Client: Here are an amino acid-binding protein from Eggerthellaceae and a nanobody designed against it.

Target: MISQLTVFLENREGRLASAIRTIAEAGINMQAMFLADTKDFGILRIFCDTPEKACRILREADYQAKLIDVVAVKVPNVPGSLSKLFDYLDDKDINVEYAHCFMVGDHAIDILKVADPALDVKLAAEGFEVCKPEDVYALD

Starting nanobody: EVKLVESGGGLVQPGGSLRLSCAASGSTEPFVLMGWYRQTPGKQRDLVADIFIDGVTDYGDSVKGRFTISRDNTKNTVYLQMNSLKPEDTAVYYCYGWAASGNEYWGQGTQVTVSS

Predicted structure:
């Protein structure tokens, strides 16, 4: 599994932009982000190559930030590749708490948050290309 | 005054189950994160499980597949269902809450003892 950064943002003007600026000023490249909005605040989830550094810097800047373990899957950038992954997850009744996808060159990276502690091993056994920490954190 | 109150601890045999509860009182603001840590004497507190307000969960490696965390946002309450308990699960279990204000809260702890 790999680490993904989670940041809580109060519904205050400028907090999202300030958090993104803090990461950028530290020289950290954000590869993907998404924002889930709740009644009282936002939940920002970031995939980057230095998640521990980003978390530390945000906490030092008084943001509520935490790392979460996720599974990252490389899929070919061809029609049907993503559907094959999610058909497998559905067939095994694997609950996905959230998922998002982004493009890197000629392939996609799918981020999956699941409760199953062995999903990375199960996906690899089915022939999916699962990212290892050394595949991601070599850029760290 | 915000207060976290744990309940459900006790003595149980190996292979048994317990359900911990923790209720927050004195606050109407949501907790962005609630969870459980545990500590044995002379060691650091270790994450057992936590759950974000949107339902995303995280578990310590030693409890994955055996423990289940859940929360009731209408009651500001977090639950920990502990199944297949082992002697190494013996510890003081602390409720943890991270409020929307940024404030962190800890409960007083509840003892869980797993022994034959």
């Amino acid at each position: 599994m790999i680490s993904q950064l989670t940041v809580f943002l109060e519904n205050r003007e400028g907090r999202l932009a300030s958090a993104i600026r803090t990461i950028a000023e530290a020289g950290i490249n954000m590869q993907a982000m998404f924002l889930a909005d709740t009644k009282d605040f936002g939940i920002l989830r970031i995939f980057c190559d230095t998640p521990e550094k980003a978390c530390r810097i945000l906490r030092e800047a008084d943001y509520q930030a935490k790392l979460i373990d996720v599974v990252a899957v490389k899929v070919p950038n061809v029609p049907g590749s993503l559907s094959k992954l999610f058909d497998y997850l559905d067939d095994k009744d694997i609950n996905v708490e959230y998922a998002h996808c982004f493009m890197v060159g000629d392939h996609a990276i799918d981020i999956l948050k699941v409760a199953d502690p062995a999903l990375d091993v199960k996906l690899a056994a089915e022939g999916f290309e699962v990212c290892k920490p050394e595949d991601v954190y070599a850029l760290d | 005054e915000v207060k976290l109150v744990e309940s459900g601890g006790g003595l149980v045999q190996p292979g048994g189950s317990l359900r911990l509860s923790c209720a927050a009182s004195g606050s109407t603001e949501p907790f962005v994160l609630m969870g459980w840590y545990r500590q044995t004497p002379g060691k650091q507190r270790d994450l057992v499980a936590d759950i974000f307000i949107d339902g995303v969960t995280d578990y310590g490696d030693s409890v994955k597949g055996r423990f289940t965390i859940s929360r009731d946002n209408t009651k500001n309450t977090v639950y920990l269902q502990m199944n297949s308990l082992k002697p190494e699960d013996t510890a003081v279990y602390y409720c943890y809450g991270w409020a929307a204000s940024g404030n962190e809260y800890w409960g007083q702890g509840t003892q869980v003892t797993v022994s034959s």

Numbering runs sequentially along each chain, not by an antibody scheme. How does the nanobody sit?

Consultant: All the structures and binding outcomes here are computed predictions, not measurements. The nanobody lies mostly against the target's strands. Its P30, V32, I53 and A100 gather around target F41, while V32 and F52 meet target F8. In CDR2, binder D50, D54 and D58 form salt bridges with target K66, R45 and K113, respectively, and T57 hydrogen-bonds to target E97 and K113. From CDR3, W98 and A99 reach target Q64.

Client: Binder L33, in CDR1, rests against target K66. Does L33->Y reduce the predicted affinity?

Consultant: Yes, it reduces it, and the mutant has no reliable modelled placement. With no new contacts to read, I can only infer that tyrosine is too bulky beside K66.

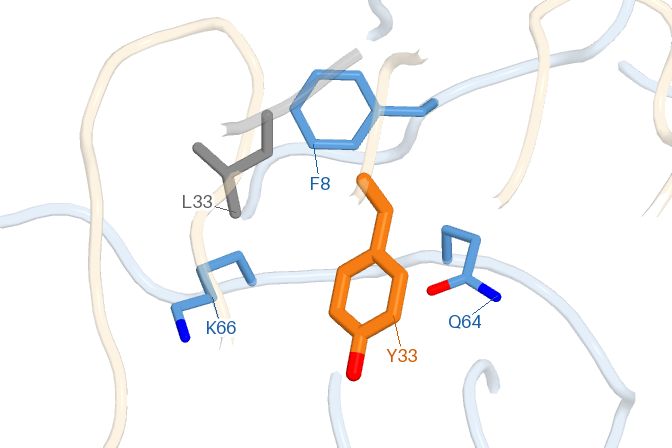
L33->Y near target F8, Q64 and K66, with the old side chain gray, the new one orange and target residues blue. Dashes in these pictures mark polar contacts in a single prediction; the text goes by what most predictions agree on, which may be fewer bonds.

Client: Binder D50, in CDR2, pairs with target K66. Does the D50->S mutant retain less affinity than the running best?

Consultant: Yes, it is predicted to retain less, and how it would dock is uncertain. Serine is short and neutral, so losing the salt bridge is the likely cost.

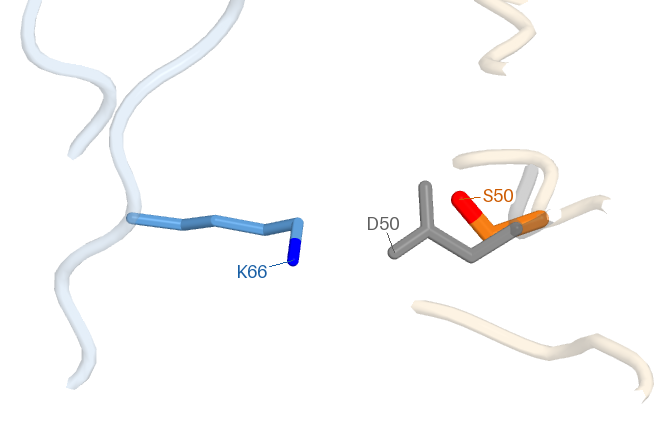
D50->S beside target K66.

Client: I only have budget for mutants that improve binding. Binder A100, in CDR3, touches target F41. Does A100->H qualify?

Consultant: It doesn't; predicted binding goes down. No dependable complex emerges, but an imidazole ring may need more room than the methyl group it replaces.

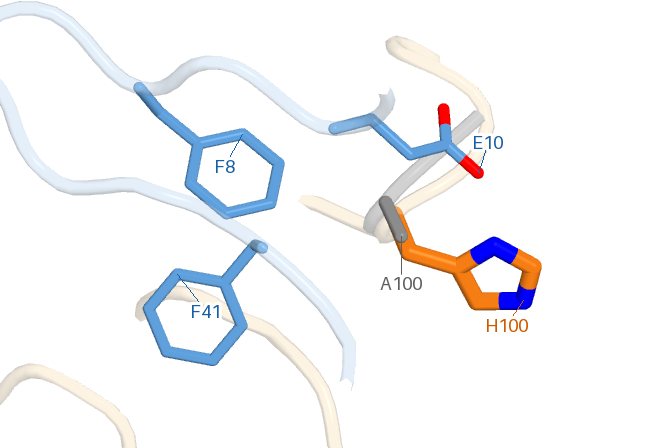
A100->H with target F8, E10 and F41.

Client: Binder D54, in CDR2, lies against target I43 and bridges to R45. Judge D54->N: does binding drop?

Consultant: Yes, it drops in the prediction, and the binder's position becomes unclear. Asparagine keeps the shape and removes the charge, but without a trustworthy structure I can't tell whether the missing charge or the amide itself is responsible.

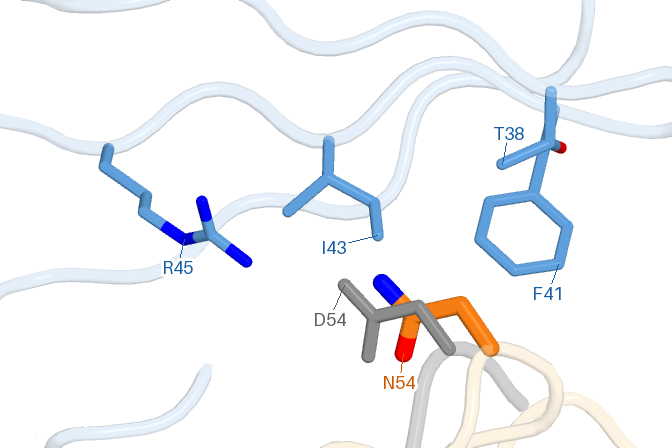
D54->N among target T38, F41, I43 and R45.

Client: Binder G55, also in CDR2, only grazes target E97. Does G55->Y disrupt association?

Consultant: No, association is predicted to improve, so this becomes the running best. The tyrosine finds no lasting partner on the target, and binder W98 loses its contact with target A65. The contacts don't explain the gain; perhaps replacing a flexible glycine steadies the loop.

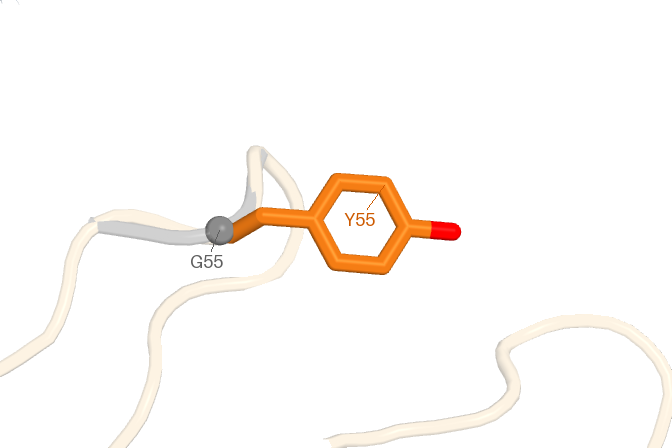
G55->Y, with no target residue near enough to draw.

Client: In CDR3, A100 touches target F41, while E104 has no persistent target contact. How does A100->S + E104->D alter recognition?

Consultant: Predicted recognition improves greatly, and both substitutions join Y55 in the running best. S100 now sits against target D40, and D104 still has no regular partner. Binder L33 gains target F8, D58 gains I68, and Y96 hydrogen-bonds to Q64. Meanwhile, binder D54 leaves target I43 and A99 loses its backbone bond to Q64. A small polar residue may suit the loop around D40, but the substitutions come together, so neither can take the credit alone.

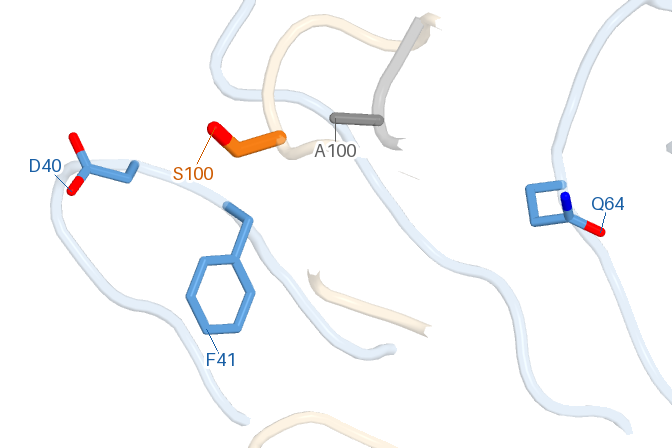
A100->S with target D40, F41 and Q64.

Client: Binder F52, in CDR2, nestles among target T6, F8, K66 and I68. Does F52->E reduce affinity?

Consultant: No, it raises the predicted affinity, and E52 is carried forward. The glutamate keeps contact with F8 and forms a salt bridge with target R45. Binder W98 picks up target L9 and S100 reaches F41, while L33 parts from K66 and D58 from I68. The site looks hydrophobic, but R45 and K66 border it. Glutamate probably suits both features, laying its methylenes against F8 and offering its charge to the arginine.

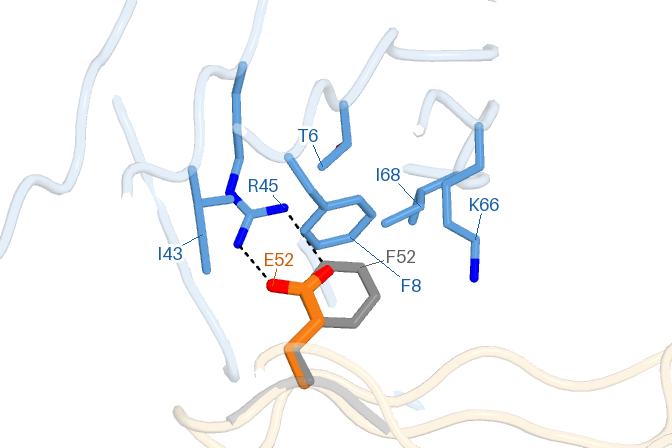
F52->E amid target T6, F8, I43, R45, K66 and I68.

Client: Binder S100 now touches target D40 and F41 and shares a backbone hydrogen bond with N11. Does S100->F retain less affinity than the running best?

Consultant: Yes, the prediction has it retaining less. Phenylalanine still meets D40 and F41, but the bond to N11 is gone. Taken with the histidine result, this suggests that rings fit poorly here, perhaps because they hold the backbone away from the target.

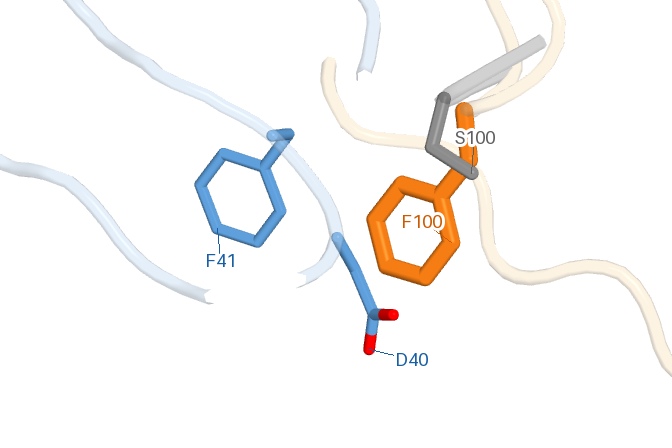
S100->F next to target D40 and F41.

Client: Binder V32, in CDR1, fits against target F8, F41 and I43. Does V32->M earn a place in my budget?

Consultant: It doesn't; modelled binding goes down. Methionine keeps F8 and F41 but trades I43 for L9. Binder W98 loses that same L9, and S100 loses F41. Compact, branched valine seems to fill this hydrophobic patch without displacing its neighbours as a longer chain might.

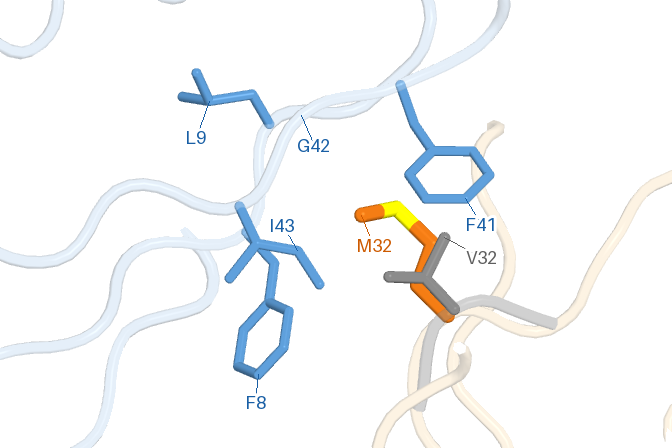
V32->M with target F8, L9, F41, G42 and I43.

Client: Binder T57, in CDR2, hydrogen-bonds through its backbone to target E97 and K113, and also leans on E97 with a further hydrogen bond. Judge T57->H: does binding drop?

Consultant: Yes, it is predicted to drop. Histidine keeps the same interactions, so they don't account for the loss. Threonine's branched side chain may be better at holding the backbone extended.

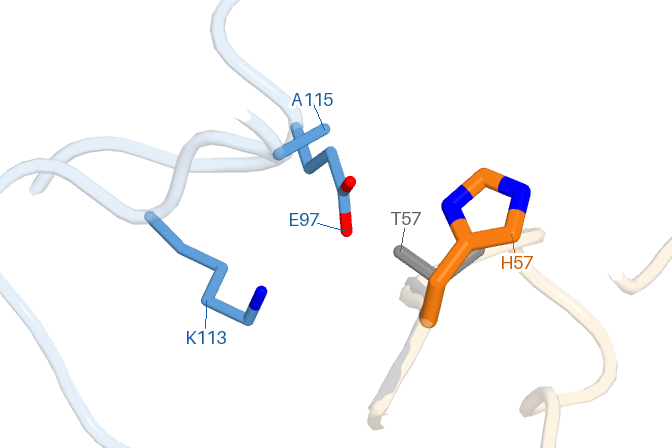
T57->H beside target E97, K113 and A115.

Client: In the running best, binder D54 still bridges to target R45. Does D54->S disrupt association?

Consultant: No, predicted association is about the same, and we keep D54. Serine gives up the bridge and just brushes target I43. The charge therefore looks dispensable here, possibly because binder E52 now also engages R45. The asparagine mutant lacked E52, though it also differed elsewhere, so the comparison is only suggestive.

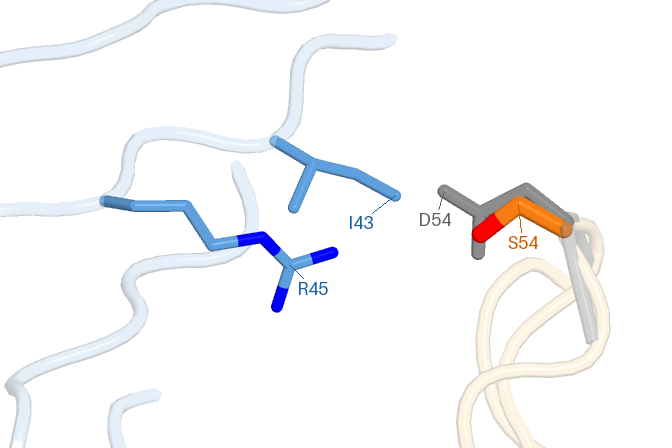
D54->S near target I43 and R45.

Client: Binder D50 pairs with target K66, and I53, also in CDR2, lies against F41. How does D50->N + I53->Q alter recognition?

Consultant: Predicted recognition worsens sharply. N50 holds K66 by a hydrogen bond instead of a salt bridge, and Q53 stays against F41. Binder E52 gains a bridge to K66 and P30 meets target D40. However, binder D54 loses its bridge to R45, and D58 loses the contact and bridge it had by now formed with K66. Neutralising position 50 may unsettle this charge network, consistent with D50->S, and glutamine may suit F41 less than isoleucine does. I can't separate their effects.

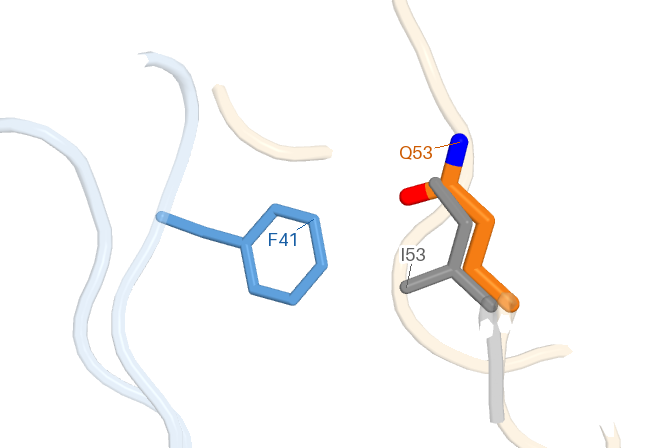
I53->Q against target F41.

Client: Binder Y55 makes only glancing contact with target E97. Does Y55->R reduce affinity?

Consultant: No, it leaves the predicted affinity roughly as is, and Y55 stays. Arginine likewise only skims E97, with no salt bridge. Since such different side chains fare alike, the earlier gain may come from replacing glycine more than from anything specific to tyrosine.

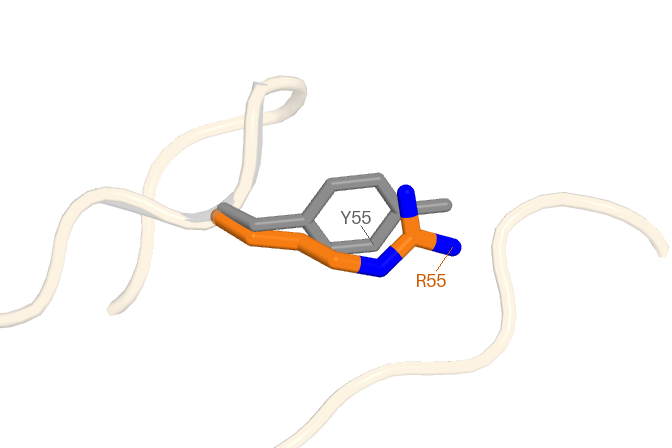
Y55->R, with no target residue close enough to show.

Client: Binder E52 touches target F8 and bridges to R45. Does E52->Y retain less affinity than the running best?

Consultant: Yes, far less by prediction, and no convincing docked arrangement appears. Tyrosine removes the charge and brings back a ring, now with a hydroxyl that may crowd the site. Both aromatics fare worse than glutamate, which supports a preference for an acid near R45.

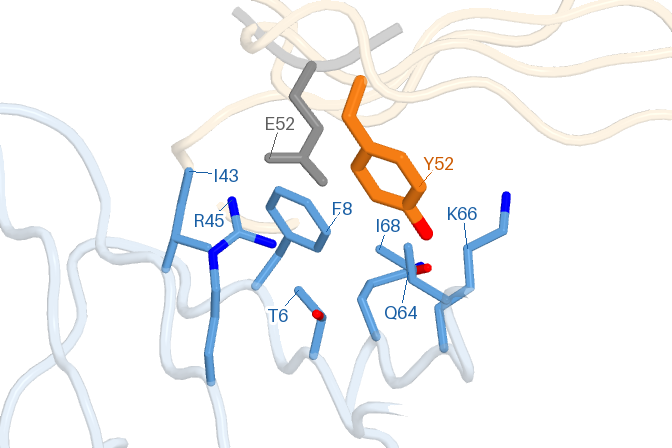
E52->Y surrounded by target T6, F8, I43, R45, Q64, K66 and I68.

Client: Binder V56, in CDR2, rests on target Y98 and K113. Does V56->R qualify for the budget?

Consultant: It doesn't; predicted binding falls steeply. Arginine keeps Y98 and hydrogen-bonds to the backbone of target E97, but loses K113 and brings its positive charge close to target R45. Binder D54 loses its bridge to R45, and S100 comes away from F41. Repulsion and extra bulk probably outweigh the new hydrogen bond.

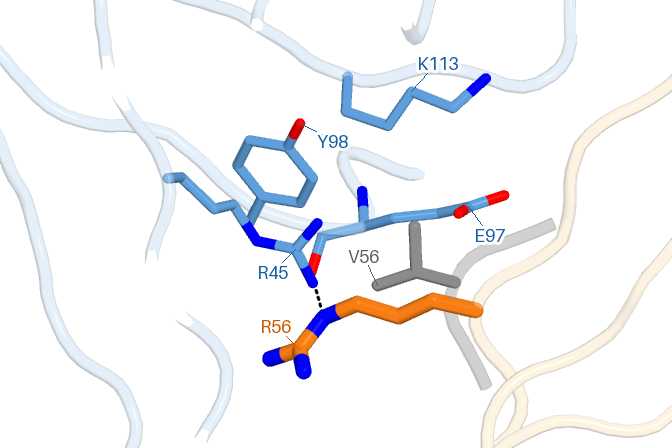
V56->R with target R45, E97, Y98 and K113.

Client: Which design comes out best overall?

Consultant: The one carrying F52->E + G55->Y + A100->S + E104->D. It is predicted to bind far better than the start, with a confidently modelled interface.

Final nanobody: EVKLVESGGGLVQPGGSLRLSCAASGSTEPFVLMGWYRQTPGKQRDLVADIEIDYVTDYGDSVKGRFTISRDNTKNTVYLQMNSLKPEDTAVYYCYGWASSGNDYWGQGTQVTVSS

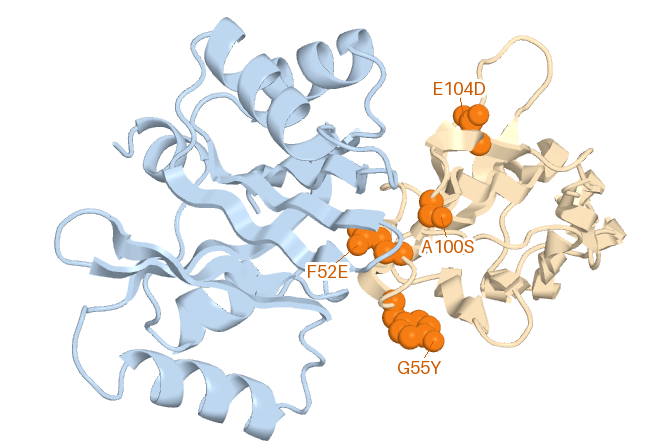
The whole final complex, with the target pale blue, the binder pale orange and side chains that differ from the start as orange spheres.

Client: So what does this target want from a binder?

Consultant: The predictions favor a close hydrophobic fit around target F8, F41 and I43, supplied by binder V32, L33 and I53, with W98 covering target F8, L9, E10 and Q64. Beside that, they favor acids facing the target's positive charges: binder E52 for R45, and D50 and D58 for K66. D54 also pairs with R45, though serine serves about as well in the improved design.

They also favor compact V56 against target Y98 and K113, T57 bonding to E97 and K113, and a small residue at binder position 100, whose backbone can reach target N11. Binder Y96 bonds to target Q64, and framework K64 pairs with target D69, though neither position is probed by a substitution. At binder position 55, tyrosine beats glycine and arginine does about as well.

They argue against extra bulk at binder positions 32, 33, 57 and 100, aromatics at 52, neutralising D50, and placing a positive charge near target R45.